User: The target is a cupin type-2 domain-containing protein from Bacteroidota, and the binder is a nanobody.

Target sequence: MKIIAIDKVDKKKVEMEGAHGAWKQLPLGSSDGAPVYSFRVFTVEQGGNTPFHSHPYEHMNFIIEGQGVIVDETGDERSVKAGDFVLVNPGEKHQYKNISTDKVFRMICGVPKEFE

Starting design: QVQLQESGGGLVQAGGSLRLSCAASGRTSSIKAAGWFRQAPGKEREFVAAIIVKSGFTKYVDSVKGRFTISRDNSKNTVYLEMNSLKPEDTAVYYCGAEASDSGGSDSQFFEMYWGQGTQVTVSS

The two are predicted to dock like this:
Amino acid sequence: MKIIAIDKVDKKKVEMEGAHGAWKQLPLGSSDGAPVYSFRVFTVEQGGNTPFHSHPYEHMNFIIEGQGVIVDETGDERSVKAGDFVLVNPGEKHQYKNISTDKVFRMICGVPKEFE
Amino acid sequence: QVQLQESGGGLVQAGGSLRLSCAASGRTSSIKAAGWFRQAPGKEREFVAAIIVKSGFTKYVDSVKGRFTISRDNSKNTVYLEMNSLKPEDTAVYYCGAEASDSGGSDSQFFEMYWGQGTQVTVSS
């Protein structure tokens, strides 16, 4: 059994092209012996964003703090806020943007452990 | 950049088999994962199968488990989809997709999806 507070987890900047002010933490995953899933945490700074990209795996997000938008392949923006769940299917192009000027936008991201 | 070319599509009767190939060229050493997706007329593109290059781990959508097998040949930079026990609902254009990096900057998280033009699979009842 592993219990870890998020403020004890190393935070690494997302260096991917098109990402601005995005940070990644891996509180629970393969290195802990997780057999199937990994949990990642993304923090997006005020006015920041994740890359506009797709990948061959799904992820499920739970918004834990703040509010923002998710952008789809057509460029349509949909609002998401703390308490919302999001499923991104394999191959779906997407981007999260923090539209706030004063709050971070933070989410849990569940993925298959092989794609952590 | 990475370029992908699918082949092996065609017309087959229900219960039949086909093998799709996806040949990769360009910066193929940067390919992290590859997969097959399909799009039936009037439907969204859906995931079919994926393989991770380093580990060989495979993943399938439930509707094809036990019937389809994804594999790769490192020496030819080619990914295959062996499709057995084909059903009319498998009729679609099949696309190869690859997650790869095309830059030598930071090693982590510089990955994009690259796509082939698709190959038609038609399963007659």
């Amino acid at each position: 059994m592993k219990i870890i507070a998020i403020d004890k987890v190393d935070k690494k900047k997302v260096e991917m092209e098109g990402a601005h002010g995005a940070w990644k933490q891996l509180p629970l995953g393969s290195s802990d012996g997780a057999p199937v899933y990994s949990f990642r945490v993304f923090t997006v700074e005020q006015g920041g964003n994740t890359p506009f990209h797709s990948h061959p795996y799904e992820h499920m997000n739970f918004i834990i703090e703040g509010q923002g938008v998710i952008v789809d392949e057509t460029g349509d923006e949909r609002s998401v806020k703390a308490g919302d769940f999001v499923l991104v299917n394999p191959g779906e192009k997407h981007q999260y943007k923090n539209i706030s000027t004063d709050k971070v936008f933070r989410m849990i991201c569940g993925v298959p452990k092989e794609f952590e | 950049q990475v370029q992908l070319q699918e082949s092996g599509g065609g017309l087959v009767q229900a219960g039949g088999s086909l093998r799709l190939s996806c040949a990769a060229s360009g910066r193929t050493s940067s390919i992290k994962a590859a997969g097959w997706f399909r799009q039936a007329p009037g439907k969204e593109r859906e995931f079919v199968a994926a393989i991770i290059v380093k580990s060989g781990f495979t993943k399938y959508v439930d509707s094809v488990k036990g019937r389809f097998t994804i594999s790769r040949d490192n020496s030819k930079n080619t990914v295959y989809l062996e499709m057995n026990s084909l059903k009319p609902e498998d009729t679609a254009v099949y696309y190869c997709g690859a997650e790869a990096s095309d830059s030598g900057g930071s090693d982590s998280q510089f990955f994009e999806m690259y796509w082939g033009q698709g190959t038609q699979v038609t399963v007659s009842s």

How does this design sit on the target?

Model: It rests mostly on loops. With each chain numbered sequentially, the binder's CDR3 loop puts Glu99 against target Pro56, Gln109 against Val14 and Met16, Phe110 against Met16 and Glu17, and Met113 against Ser54, His55 and Pro56. In CDR2, Ile52 touches target Glu114 and Phe115, Phe57 touches Glu114, and Lys59 forms a salt bridge with Glu58. Framework residues Phe37, Phe47 and Trp115 cover the target's Pro90–Gly91 patch. All structures and binding effects here are computed predictions, not measurements.

User: F110L replaces the binder's ring against target Met16 and Glu17. Does it weaken binding?

Model: No, it is predicted to strengthen it, and this mutant becomes the working design. Leu110 keeps only the Met16 contact, but binder Glu112 gains a salt bridge with target Lys93, and the backbone of binder Met113 hydrogen-bonds to target Ser54. The smaller side chain may let CDR3 settle closer.

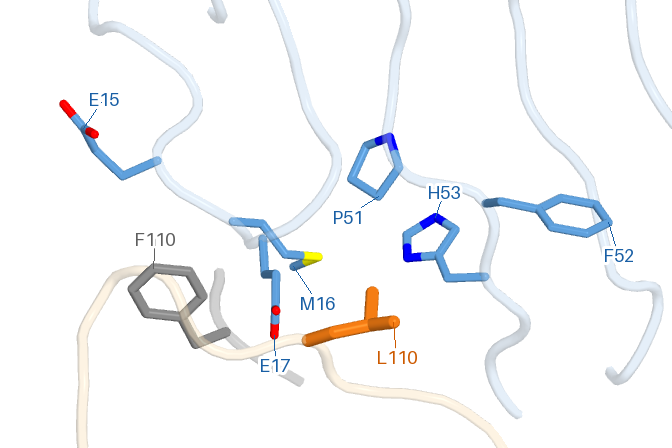
F110L near target Met16, Glu17 and His53, with the old side chain gray, the new one orange and target residues blue. In every panel, a dashed line is a polar contact in that particular model; the description keeps to bonds found in a majority of the models.

User: In CDR3, Leu110 touches target Met16 and Glu112 pairs with target Lys93. What happens to affinity with L110E+E112Y?

Model: Predicted affinity falls sharply, and no reliable bound arrangement emerges. Placing a charge beside methionine and removing the salt bridge could both hurt, but this mutant cannot separate them.

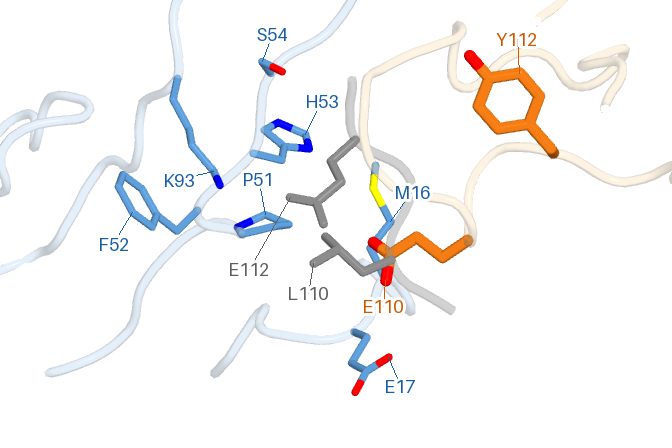
L110E+E112Y with target Met16, His53, Ser54 and Lys93.

User: My claim is that S108V+M113V, also in CDR3, binds about as well as the working design. True or false?

Model: Binder Ser108 shares a backbone hydrogen bond with target Glu17, while Met113 lies along target Ser54 to Pro56. The claim is false: modelled binding is far worse, with no trustworthy pose. Valine branches close to the backbone and may distort the loop at either site.

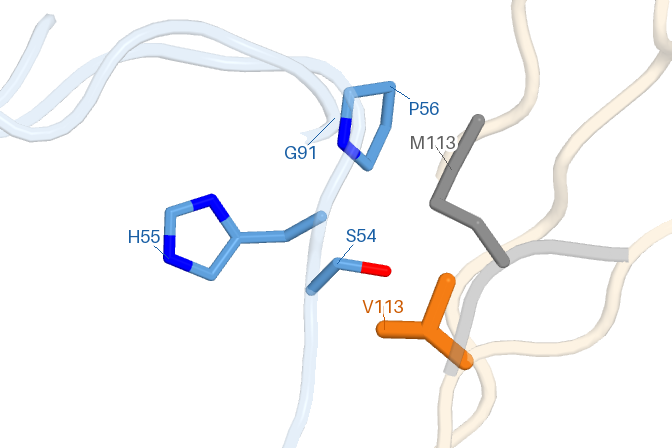
M113V beside target Ser54, His55 and Pro56.

User: E112A removes the binder's carboxylate facing target Lys93. Does the association become less stable?

Model: Yes, much less stable in the prediction. The binder's placement becomes uncertain, which suggests that the salt bridge helps anchor CDR3.

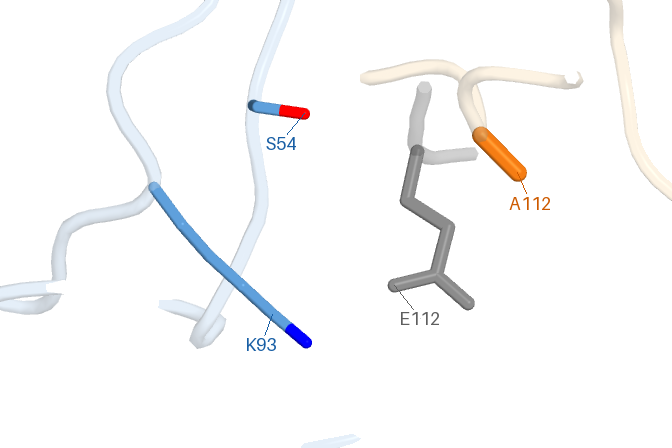
E112A with target Ser54 and Lys93.

User: F57Y adds a hydroxyl to the CDR2 ring resting on target Glu114. Frankly, is that bad news for binding?

Model: Yes, predicted binding suffers badly. The hydroxyl may be hard to accommodate, though there is no dependable structure to show why.

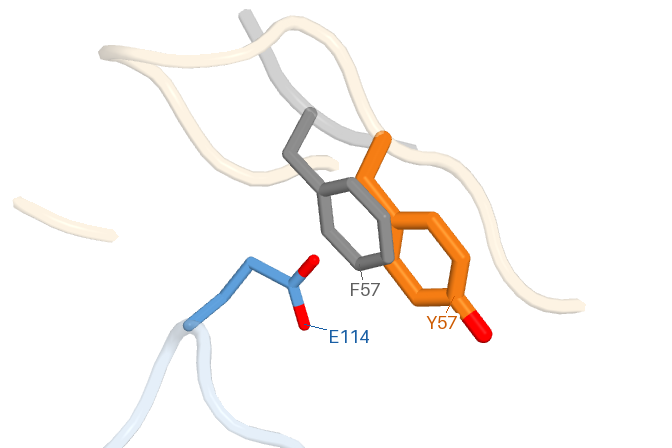
F57Y next to target Glu114.

User: Nearby, binder Ile52 touches target Glu114 and Phe115. Does I52Y weaken binding?

Model: Yes, it is expected to weaken it greatly. The mutant finds no convincing fit, perhaps because tyrosine is too bulky for the space isoleucine fills.

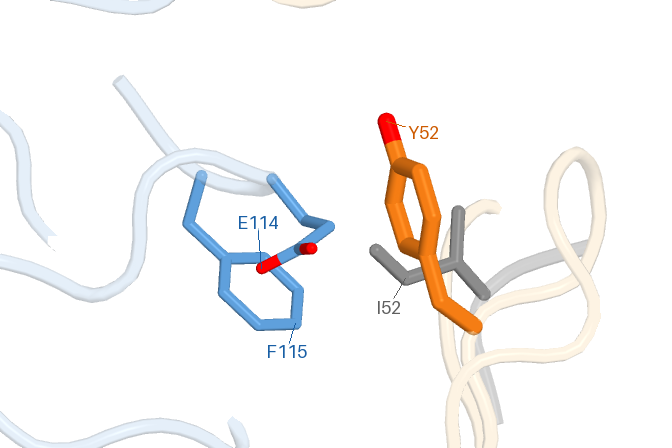
I52Y beside target Glu114 and Phe115.

User: What happens to affinity when I52V shortens that same side chain?

Model: Computed affinity falls, though less than with tyrosine, and the pose is again uncertain. Since both larger and smaller replacements lose, isoleucine probably matches this spot closely.

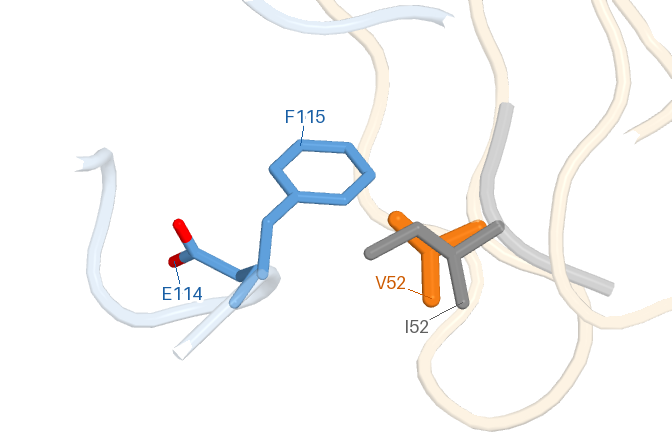
I52V beside target Glu114 and Phe115.

User: E112D shortens the binder's acid paired with target Lys93. True or false: it binds about as well as the working design?

Model: False; it is predicted to bind far better, and E112D joins F110L in the working design. Asp112 keeps the salt bridge, contacts target His53, and hydrogen-bonds to both the backbone and side chain of target Ser54. The shorter reach seems to place the carboxylate where it can serve several partners.

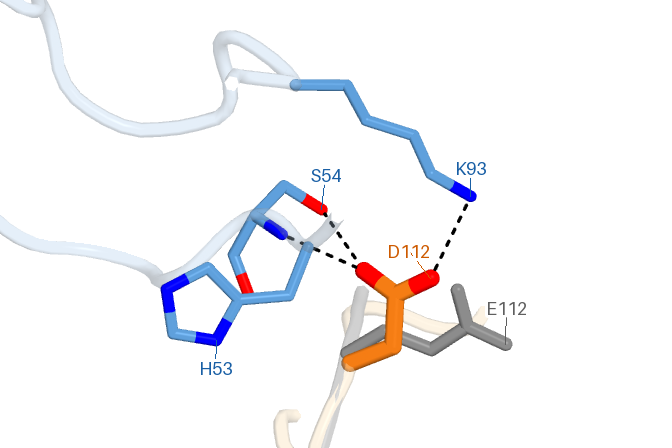
E112D among target His53, Ser54 and Lys93.

User: F57H puts a smaller, more polar ring where binder Phe57 meets target Glu114. Is the complex less stable?

Model: Yes, its modelled stability drops. His57 still touches Glu114, but the backbone bond between binder Ser108 and target Glu17 disappears. Histidine may offer a poorer packing surface than phenylalanine.

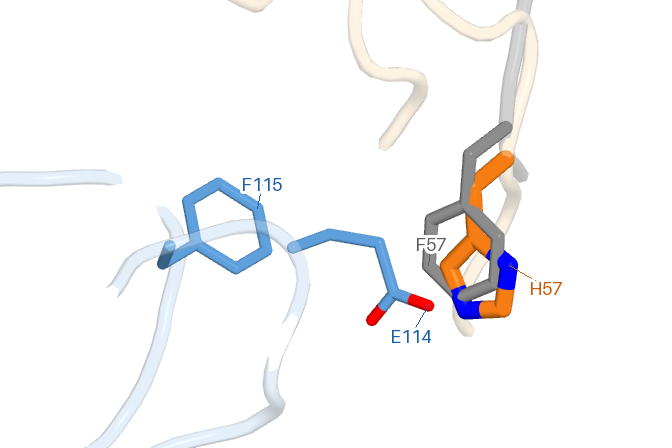
F57H with target Glu114 and Phe115.

User: Lys59 in CDR2 forms a salt bridge with target Glu58. Is K59H bad news?

Model: Yes, predicted binding suffers heavily. His59 makes a hydrogen bond to Glu58 in place of the salt bridge, and binder Ser108 again loses its bond to target Glu17. A mostly neutral histidine is probably a poor substitute for lysine's charge.

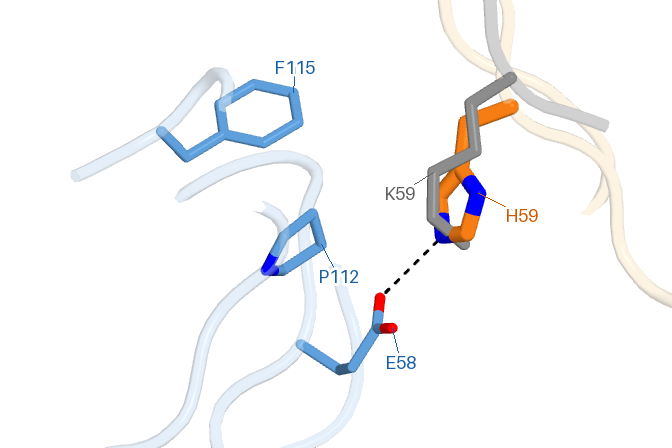
K59H with target Glu58, Pro112 and Phe115.

User: Binder Met113 lies across target Ser54, His55 and Pro56, with its backbone bonded to Ser54. Does M113N weaken binding?

Model: Yes, severely, according to the prediction, which yields no reliable complex. Short, polar asparagine likely cannot reproduce the packing of methionine's long, nonpolar chain.

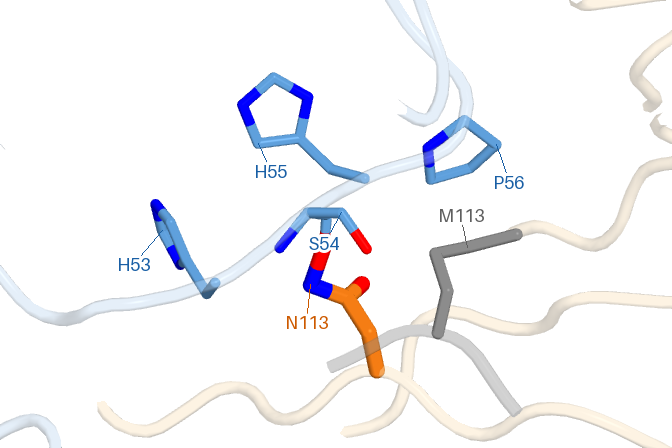
M113N along target His53, Ser54, His55 and Pro56.

User: Glu99 in CDR3 leans on target Pro56. What does E99V do to affinity?

Model: Expected affinity falls steeply, and the binder cannot be placed with confidence. Valine may be too short to reach the proline, or its branching may disturb the base of the loop.

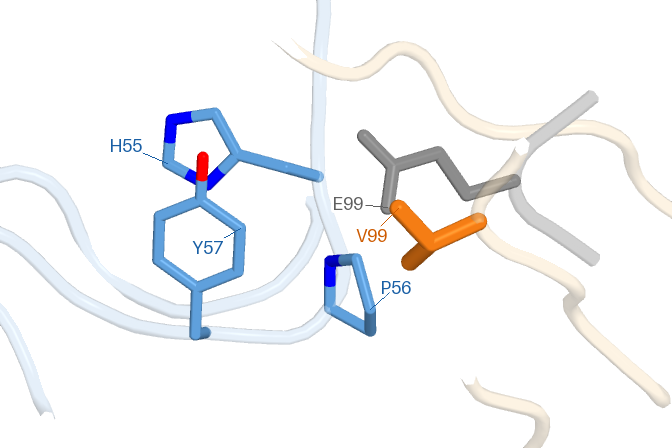
E99V near target His55, Pro56 and Tyr57.

User: F57R swaps the binder's ring on target Glu114 for a positive side chain. I claim binding stays about equal. True or false?

Model: False; the mutant is predicted to bind worse. Arg57 keeps the contact and adds a salt bridge with Glu114, while binder Leu110 reaches target Glu17 and the Phe111 backbone bonds to target His53. However, Arg57 also sits near target Lys113. That repulsion, or the loss of the ring, may outweigh the gains.

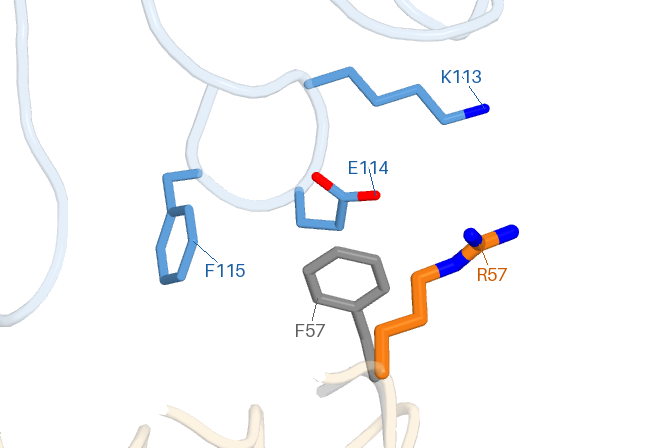
F57R with target Lys113, Glu114 and Phe115.

User: Does D102K, a charge reversal in CDR3, make the association less stable?

Model: Binder Asp102 sits near the similarly charged target Glu17, yet computed stability is about the same after the swap, so the working design keeps aspartate. Lys102 finds no lasting partner, and binder Ser108 loses its backbone bond to Glu17. The repulsion may be minor, or its relief may be offset by the lost bond.

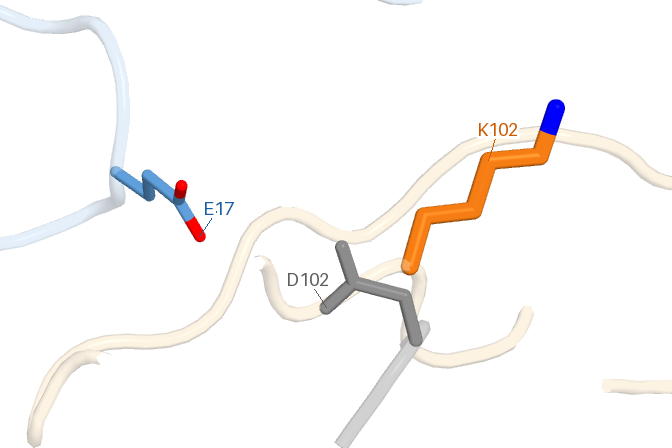
D102K near target Glu17.

User: Is E99Y+S103T, a pair of CDR3 mutations, bad news for binding?

Model: Binder Glu99 touches target Pro56, whereas Ser103 has no consistent contact. The news is good: predicted binding rises, and both mutations enter the working design. Tyr99 lies against target His55 and Pro56, while Thr103 still lacks a steady partner. Binder Leu110 gains target Glu17, the Phe111 backbone bonds to target His53, and binder Asp102 no longer sits close to Glu17. The ring's broader surface is a plausible cause, but neither mutation is tested alone.

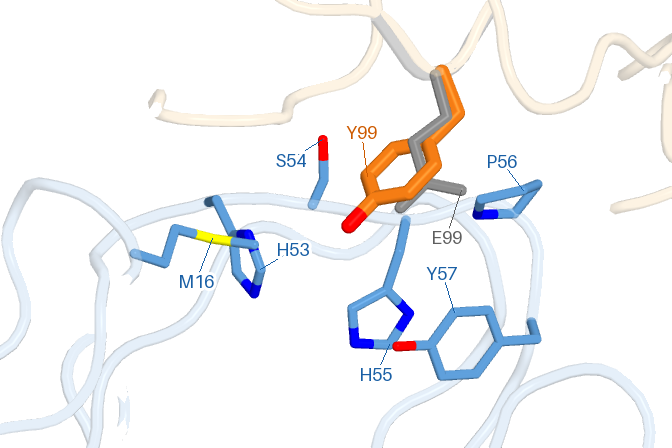
E99Y with target His53, His55 and Pro56.

User: In this working design, Phe57 still rests on target Glu114. Does F57H weaken binding here?

Model: Yes, it does in the model, so phenylalanine stays. His57 retains the Glu114 contact, and binder Leu110 adds one with target His53. The contacts do not explain the loss, but seeing it in two backgrounds suggests a preference for the nonpolar ring.

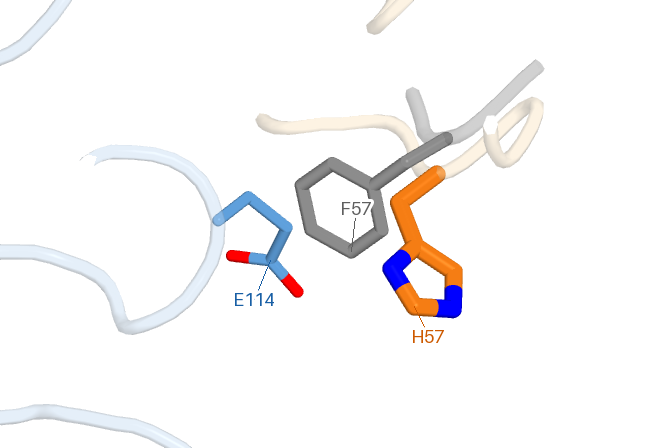
F57H next to target Glu114.

User: Which design comes out best overall?

Model: The one carrying E99Y+S103T+F110L+E112D. It is predicted to bind far better than the starting design, with moderate confidence in its modelled interface.

Final design: QVQLQESGGGLVQAGGSLRLSCAASGRTSSIKAAGWFRQAPGKEREFVAAIIVKSGFTKYVDSVKGRFTISRDNSKNTVYLEMNSLKPEDTAVYYCGAYASDTGGSDSQLFDMYWGQGTQVTVSS

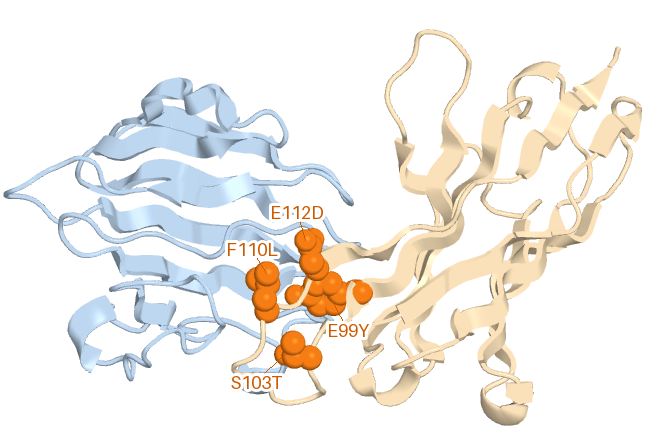
The whole final complex, with the target pale blue, the binder pale orange and the side chains changed by E99Y+S103T+F110L+E112D as orange spheres.

User: What does this target want from a binder?

Model: The predictions favor a CDR3 fitted closely to the target's His53–Pro56 loop. Binder position 112 does best with a short acid, aspartate, that engages both target Ser54 and Lys93. Position 113 suits a long, nonpolar methionine, and 110 favors leucine over phenylalanine against target Met16. Tyrosine at 99 is favored over target His55 and Pro56, at least when paired with Thr103.

In CDR2, they favor Ile52 and Phe57 for nonpolar packing around target Glu114, and a positive Lys59 opposite target Glu58. Framework Phe37 and Phe47 cover target Pro90, though no mutant tests them.

The predictions argue against removing the binder's charges at 59 or 112, resizing Ile52, making position 57 more polar, or placing valine at 99 or asparagine at 113. They also warn against judging by added contacts alone: arginine at 57 gains a salt bridge and still lowers predicted affinity.